Client: The target is an HPt domain-containing protein from Nitrospira, possibly just one domain of it: MMHHHAEPGSDKIPVRIDSSLEAIIPGFLANRQRDLTTIESCLKQGDLNTIRMLGHRMKGDGGGYGFDQISVIGDQLERAAMAHNLSALQDHLKGLKDFLARVEIVYIH

My starting binder is a nanobody, numbered sequentially rather than by an antibody scheme: QVQLVESGGGSVQAGGSLRLSCAASGVTSNIKNMGWFRQAPGKQREFVAAIKVSTGATYYADSVKGRFTITRDNAKNTMYLQMDSLKPEDTAVYYCNAVVVGDDGYEDYYWGQGTQVTVSS

Predicted structure:
């Protein structure tokens, strides 16, 4: 991974998180990056069941740690996988990739 | 398969104390963190306290520092939240949370059903 980025033209998406969660948030985001890689592979292979399961977990976990957008994307991935809607899956995957590339954690008290 | 069961919730007058327990069962991998979150009616779930299992380090939301104490019994996979000097704004459903990490470093997150705490003025 070369970050790449600063991505050209992109602005960061600030997410305000209670500073007490600093022990949890880096691991949470690292998992989401691994999920992104897994979903990309599953989409190429046609493994929609794994995408559905990961979407479901993402939907359930995101909001609990202050990432409502992760829960929204998880729900979208789960629904698109259940519907076998490959075009929607690609759109939502792009949304997840964009969010993870742009998110900036702002720890607050 | 991991299950978290909270207990110890109830009603108490302002200034009173309660002790919550969270028993973890079905754990076959390492617990990295355990913690407490709470949700009041009409509000988002918020962090209360956590303990990092490997170091014993504790973390608290500013709103509960000095009043709440989190502890853990490593032998029983049980976590406790001692809540002293309770205030009406502490009224919420309290949820136990655990972060379990597998050998490959992937983390799974578990939540209990919640236990109600009500503090009357």

Where does it sit?

Consultant: On a mostly helical surface, where the target's nonpolar L21, I24, F28 and Y65 lie alongside polar N31, R34, D35 and R57. The binder covers it with CDR3, a framework face and a little of CDR1 and CDR2. Every structure and outcome here is a computational prediction, not a measurement.

Client: The first round is Y109->R, in CDR3. Does it gain or lose affinity?

Consultant: It is predicted to lose affinity. Binder Y109 rests against target F28, D61 and Y65 and hydrogen-bonds to N31. Arginine yields no reliable pose, perhaps because its charge suits those aromatic neighbours poorly.

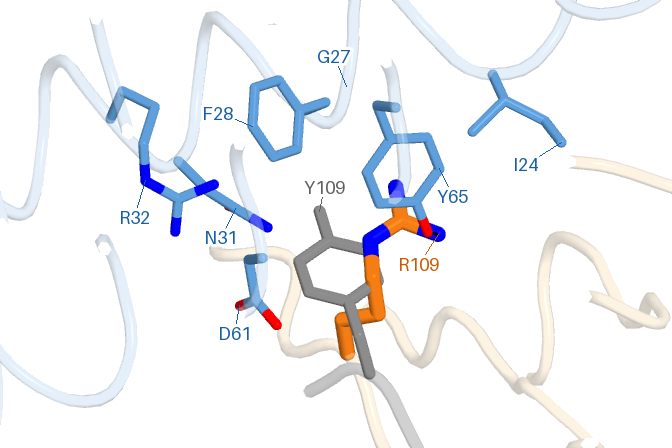
Y109->R near target F28, N31, D61 and Y65, with the old side chain gray, the new one orange and target residues blue. Throughout, dashed lines are the polar contacts of just the one model drawn; only those that persist from model to model count as bonds in the text.

Client: Does V99->I, also in CDR3, make the binder less effective?

Consultant: No, it is predicted to be more effective. Valine only grazes target Y65, whereas isoleucine, one carbon larger, packs against target I24, probably filling a nonpolar gap. The edit joins the parent sequence, our running best.

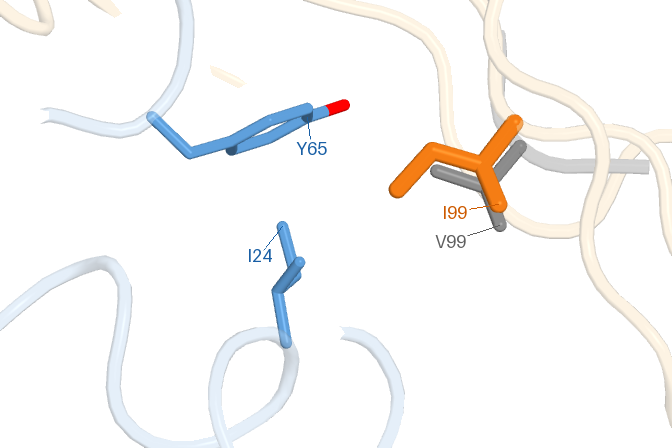
V99->I beside target I24 and Y65.

Client: How would you describe the impact of Y106->D in CDR3?

Consultant: Strongly negative, the predictions say. The tyrosine lies against target N31, R34 and D35 and hydrogen-bonds to D35. Aspartate gives no dependable pose; it lacks the ring and may repel D35.

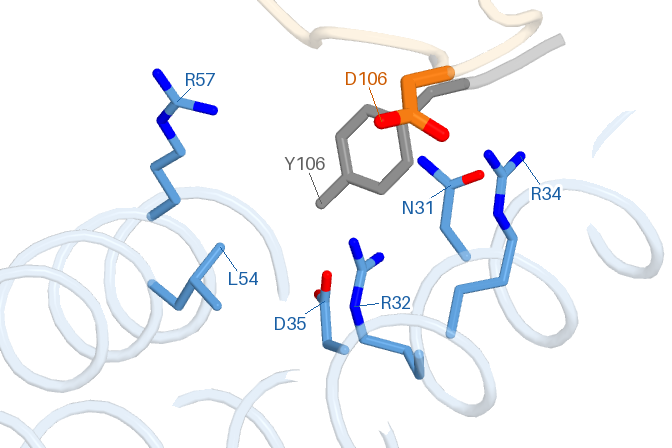
Y106->D laid onto the parent's pose, near target N31, R34 and D35.

Client: Is I99->E + D104->G likely to raise or lower affinity?

Consultant: A large drop is predicted, with no trustworthy pose. The pair puts a charge where the binder meets target I24 and removes the CDR3 salt bridge to target R34. Either could contribute.

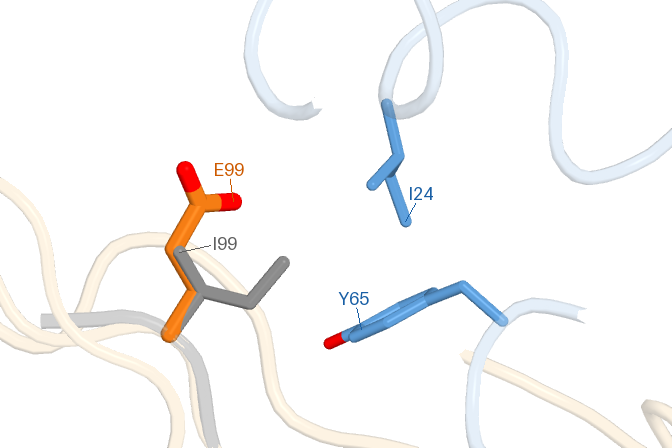
I99->E laid onto the parent's pose, near target I24 and Y65.

Client: Does V101->L weaken the binder?

Consultant: No, it is predicted to be about equally effective. Neither side chain at this CDR3 position makes steady contact with the target, so the parent sequence keeps valine.

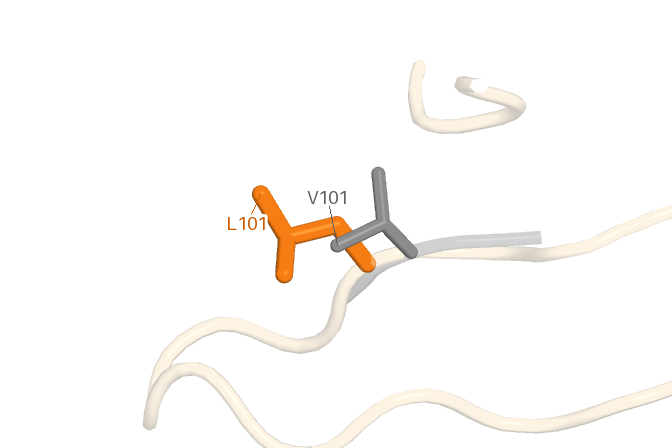
V101->L, with no target residue close enough to draw.

Client: What is the impact of N33->F + D104->T?

Consultant: Strongly positive in the predictions, and both enter the parent sequence. In CDR1, N33 touches target I24, while phenylalanine covers both A23 and I24. T104 gives up the salt bridge and backbone hydrogen bond to target R34. Burying more nonpolar surface is a plausible explanation, but neither edit can be credited alone.

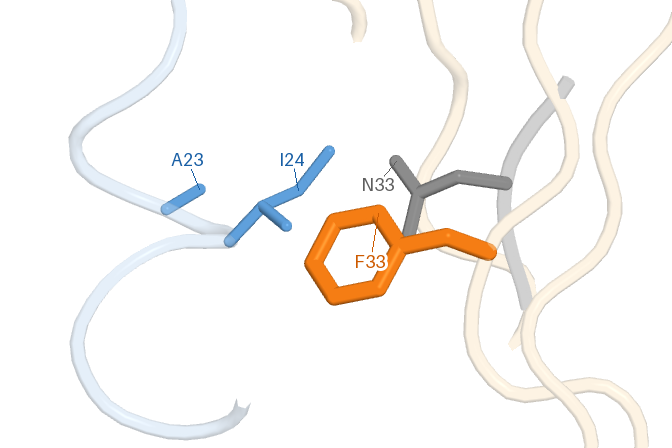
N33->F beside target A23 and I24.

Client: Would Y109->H gain or lose affinity?

Consultant: It is expected to lose a great deal. Histidine keeps target F28 and hydrogen-bonds to Y65, but lets go of D61. Binder I99 also loses Y65, which it packs against in the current parent. New hydrogen bonds to target S20 and R34 apparently cannot make up for the thinner packing.

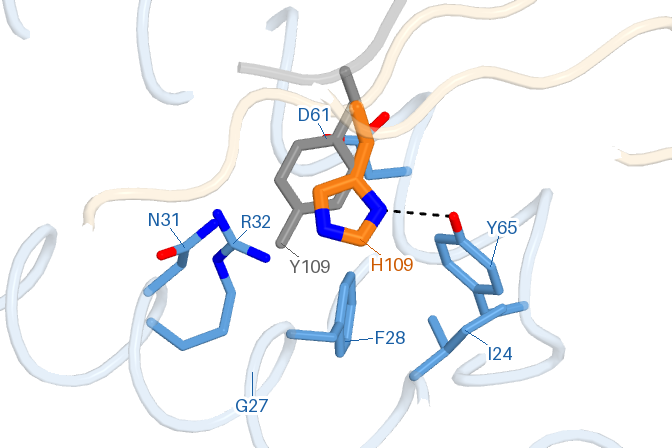
Y109->H among target F28, D61 and Y65.

Client: Is the binder less effective with E107->Q in CDR3?

Consultant: Yes, less effective by prediction. Both residues sit against target G27 and bond through their backbone to N31, so the contacts don't explain it. The negative charge may matter, with target R34 nearby.

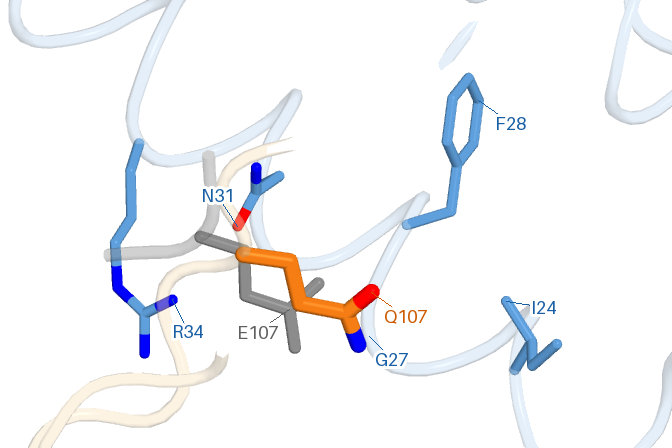
E107->Q near target G27, N31 and R34.

Client: How does Y106->H affect binding?

Consultant: Negatively, according to the modelling. Histidine hydrogen-bonds to target N31 but gives up tyrosine's broad packing and its bond to D35, and binder I99 loses target Y65. Like aspartate, it may be too short for this spot.

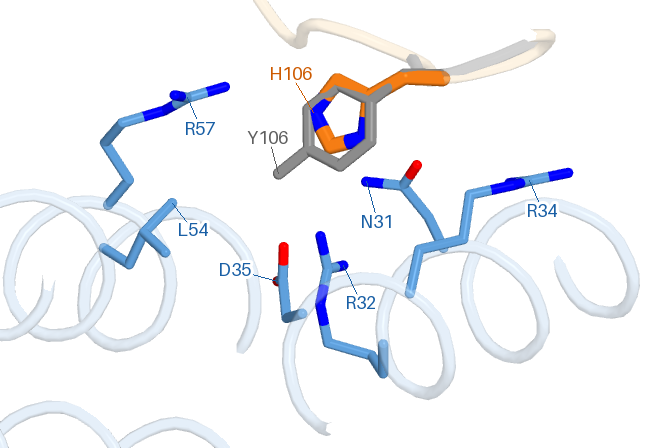
Y106->H near target N31, R34 and D35.

Client: Which way does affinity go with Y109->W?

Consultant: Sharply down, as predicted. Tryptophan keeps target F28, D61 and Y65 and adds I24, yet binder I99 and W111 both lose Y65. The bigger ring seems to crowd its neighbours off the target.

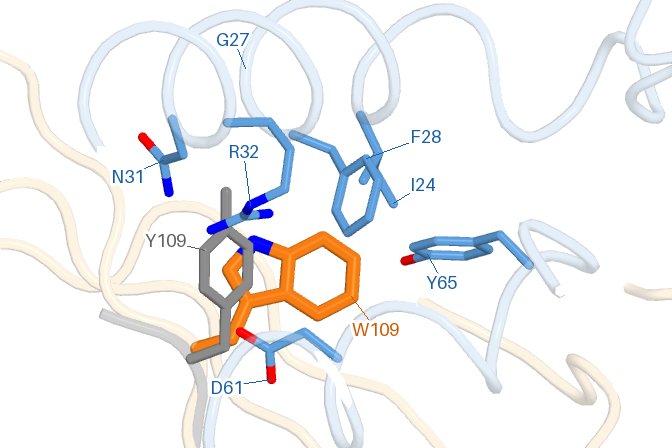
Y109->W among target I24, F28, D61 and Y65.

Client: Does Y109->I make it less effective?

Consultant: No, predicted binding is about the same. Isoleucine packs against target F28, D61 and Y65 just as tyrosine does, which suggests that a hydrophobic fit matters more than a ring. The parent sequence keeps tyrosine.

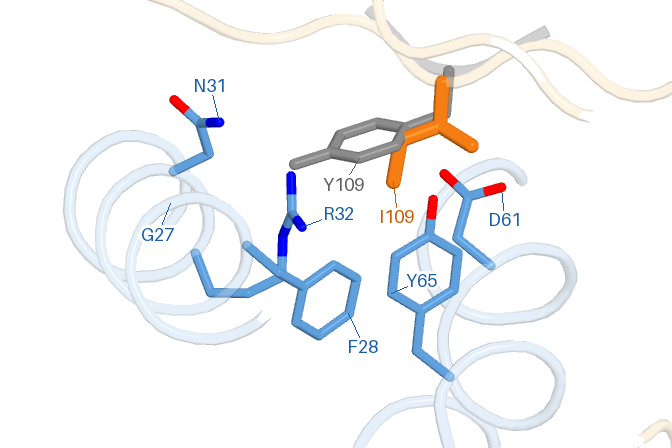
Y109->I among target F28, D61 and Y65.

Client: And the impact of Y59->R, in CDR2?

Consultant: Negligible in the predictions. Tyrosine's contact with target A23 gives way to a light brush with S20, and binder Y60 gains a backbone hydrogen bond to S20. The position appears tolerant, and the parent is unchanged.

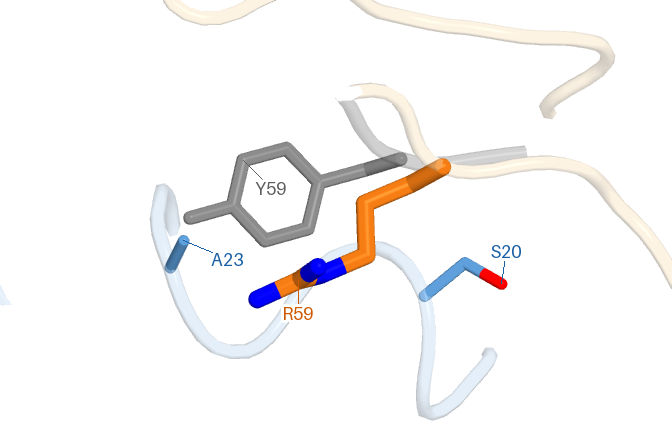
Y59->R near target S20 and A23.

Client: Is I99->L likely to gain or lose affinity?

Consultant: The prediction is a heavy loss. Leucine keeps target I24 but misses Y65. Binder Y59 also leaves target A23, while the framework gains contacts with D18, S20 and L21, hinting at a shifted fit. The two side chains are the same size, so branching is the likely difference.

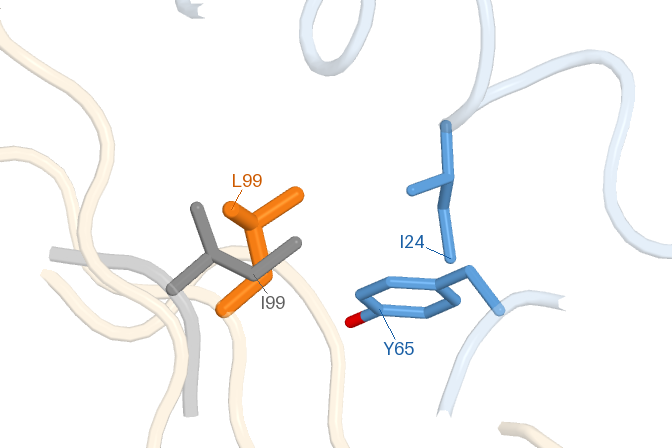
I99->L beside target I24 and Y65.

Client: Does G105->F, in CDR3, reduce effectiveness?

Consultant: Yes, it is predicted to. Glycine's backbone hydrogen-bonds to target R34, whereas phenylalanine hardly reaches that residue. The loop may need glycine's flexibility to make the bond.

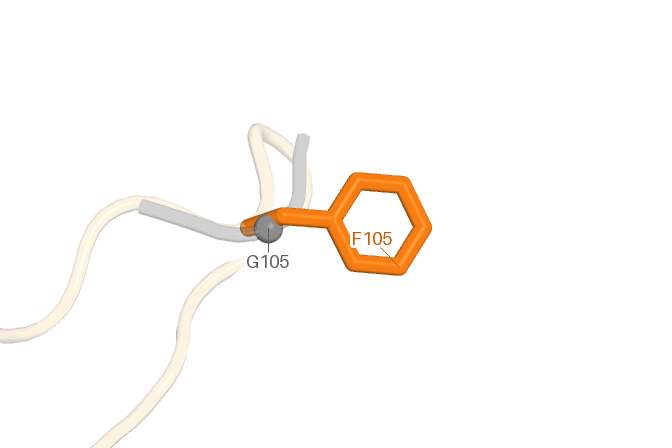
G105->F, with no target residue close enough to draw.

Client: How would you describe the effect of F33->Q?

Consultant: Strongly negative in the modelling, with no reliable pose. An amide replaces the ring lying over target A23 and I24, supporting the idea that this patch prefers a broad nonpolar partner.

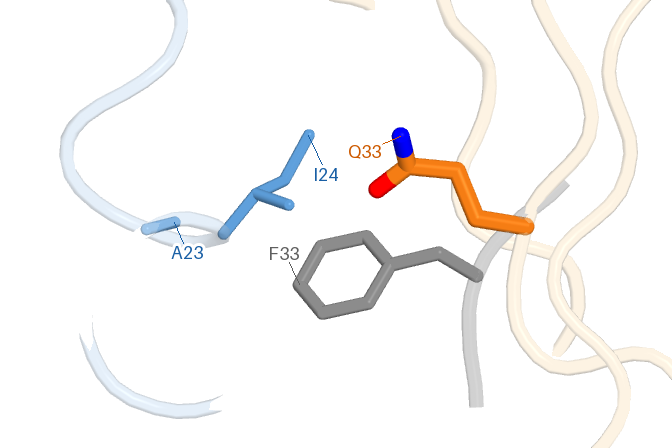
F33->Q near target A23 and I24.

Client: Gain or loss for G105->K + E107->D?

Consultant: A large predicted loss. Lysine forfeits the backbone bond to target R34, and aspartate keeps the one to N31 but no longer reaches G27. Binder Y59 and I99 also lose target A23 and Y65, respectively. The blame can't be divided between the edits.

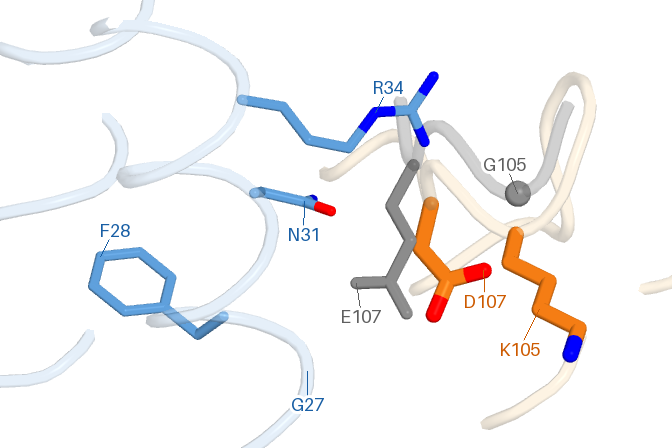
G105->K + E107->D near target G27, N31 and R34.

Client: Does E107->D + Y109->H leave the binder less effective?

Consultant: Yes, far less, by prediction. The edited residues lose target G27 and D61, and the same A23 and Y65 contacts disappear, despite framework gains at D18 and L21. Y109->H alone already fares very poorly, so this says little about aspartate.

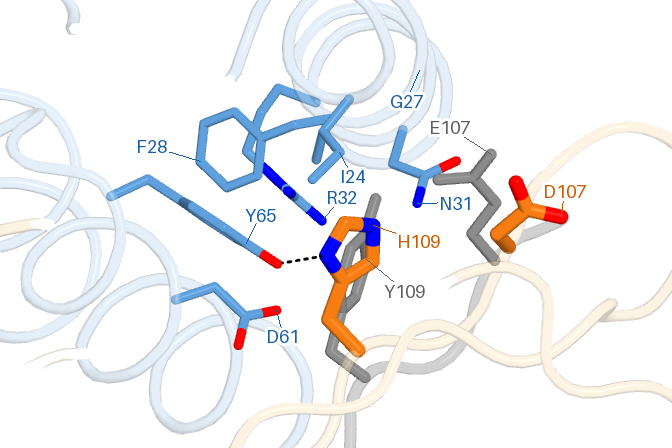
E107->D + Y109->H near target G27, F28, D61 and Y65.

Client: What impact does F33->I + E107->Q have?

Consultant: A strongly negative one, the predictions indicate. Isoleucine loses target A23 and only skims I24, while glutamine keeps glutamate's contacts. E107->Q alone costs less, suggesting that hydrophobicity at binder position 33 is not enough without the ring's reach.

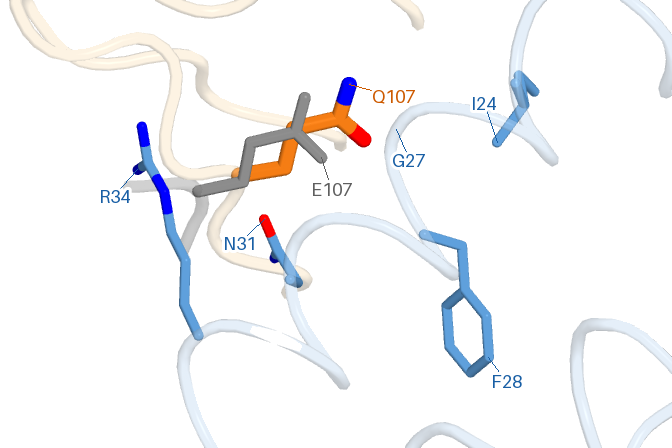
E107->Q near target G27, N31 and R34.

Client: Is A57->T, in CDR2, likely to gain or lose affinity?

Consultant: It is predicted to gain, and it joins the parent sequence. Neither residue steadily touches the target, although framework F37 gains packing against target L21. Any effect is presumably indirect, and the contacts don't reveal how it arises.

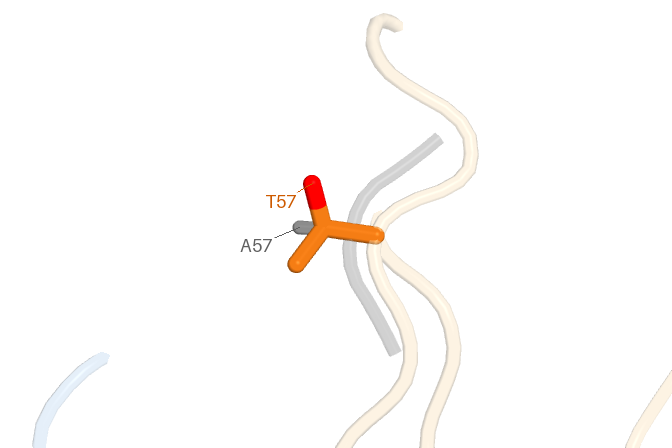
A57->T, with no target residue close enough to draw.

Client: Which design comes out best overall?

Consultant: The one carrying N33->F + A57->T + V99->I + D104->T: QVQLVESGGGSVQAGGSLRLSCAASGVTSNIKFMGWFRQAPGKQREFVAAIKVSTGTTYYADSVKGRFTITRDNAKNTMYLQMDSLKPEDTAVYYCNAIVVGDTGYEDYYWGQGTQVTVSS

It is predicted to bind far better than the start, though confidence in its interface is only moderate.

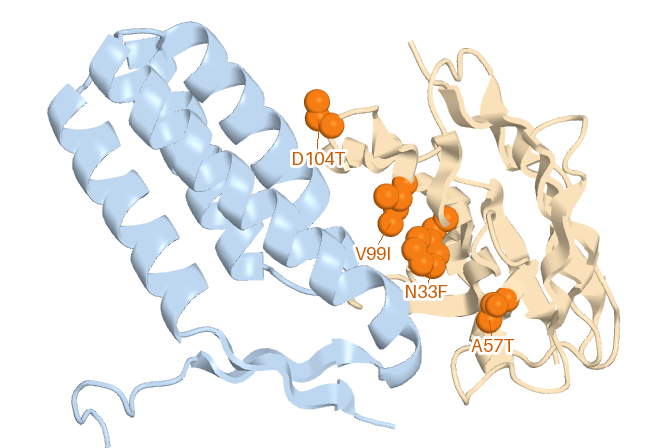
The final complex, with the target pale blue, the binder pale orange and the side chains that differ from the start as orange spheres.

Client: So what does this target want from a binder?

Consultant: The predictions favor closely fitted nonpolar packing: phenylalanine at binder position 33 over target A23 and I24, isoleucine at 99 bridging I24 and Y65, and tyrosine or isoleucine at 109 against F28, D61 and Y65. Along the target's N31, R34 and D35, they favor the binder's G105, Y106 and E107. Threonine serves at 104, hydrogen-bonding to target R34 in the final model, and helps at 57 without direct contact.

The binder's F37, F47 and W111 add packing, Q44 and N97 add hydrogen bonds, and D108 pairs with target R57, though no round tests these. Binder positions 59 and 101 tolerate the edits tried.

The predictions disfavor glutamine at 33, leucine at 99, a bulky residue at 105, shorter side chains at 106, glutamine at 107, and arginine, histidine or tryptophan at 109. Several weaker designs also pull binder I99 off target Y65, so that contact looks worth protecting.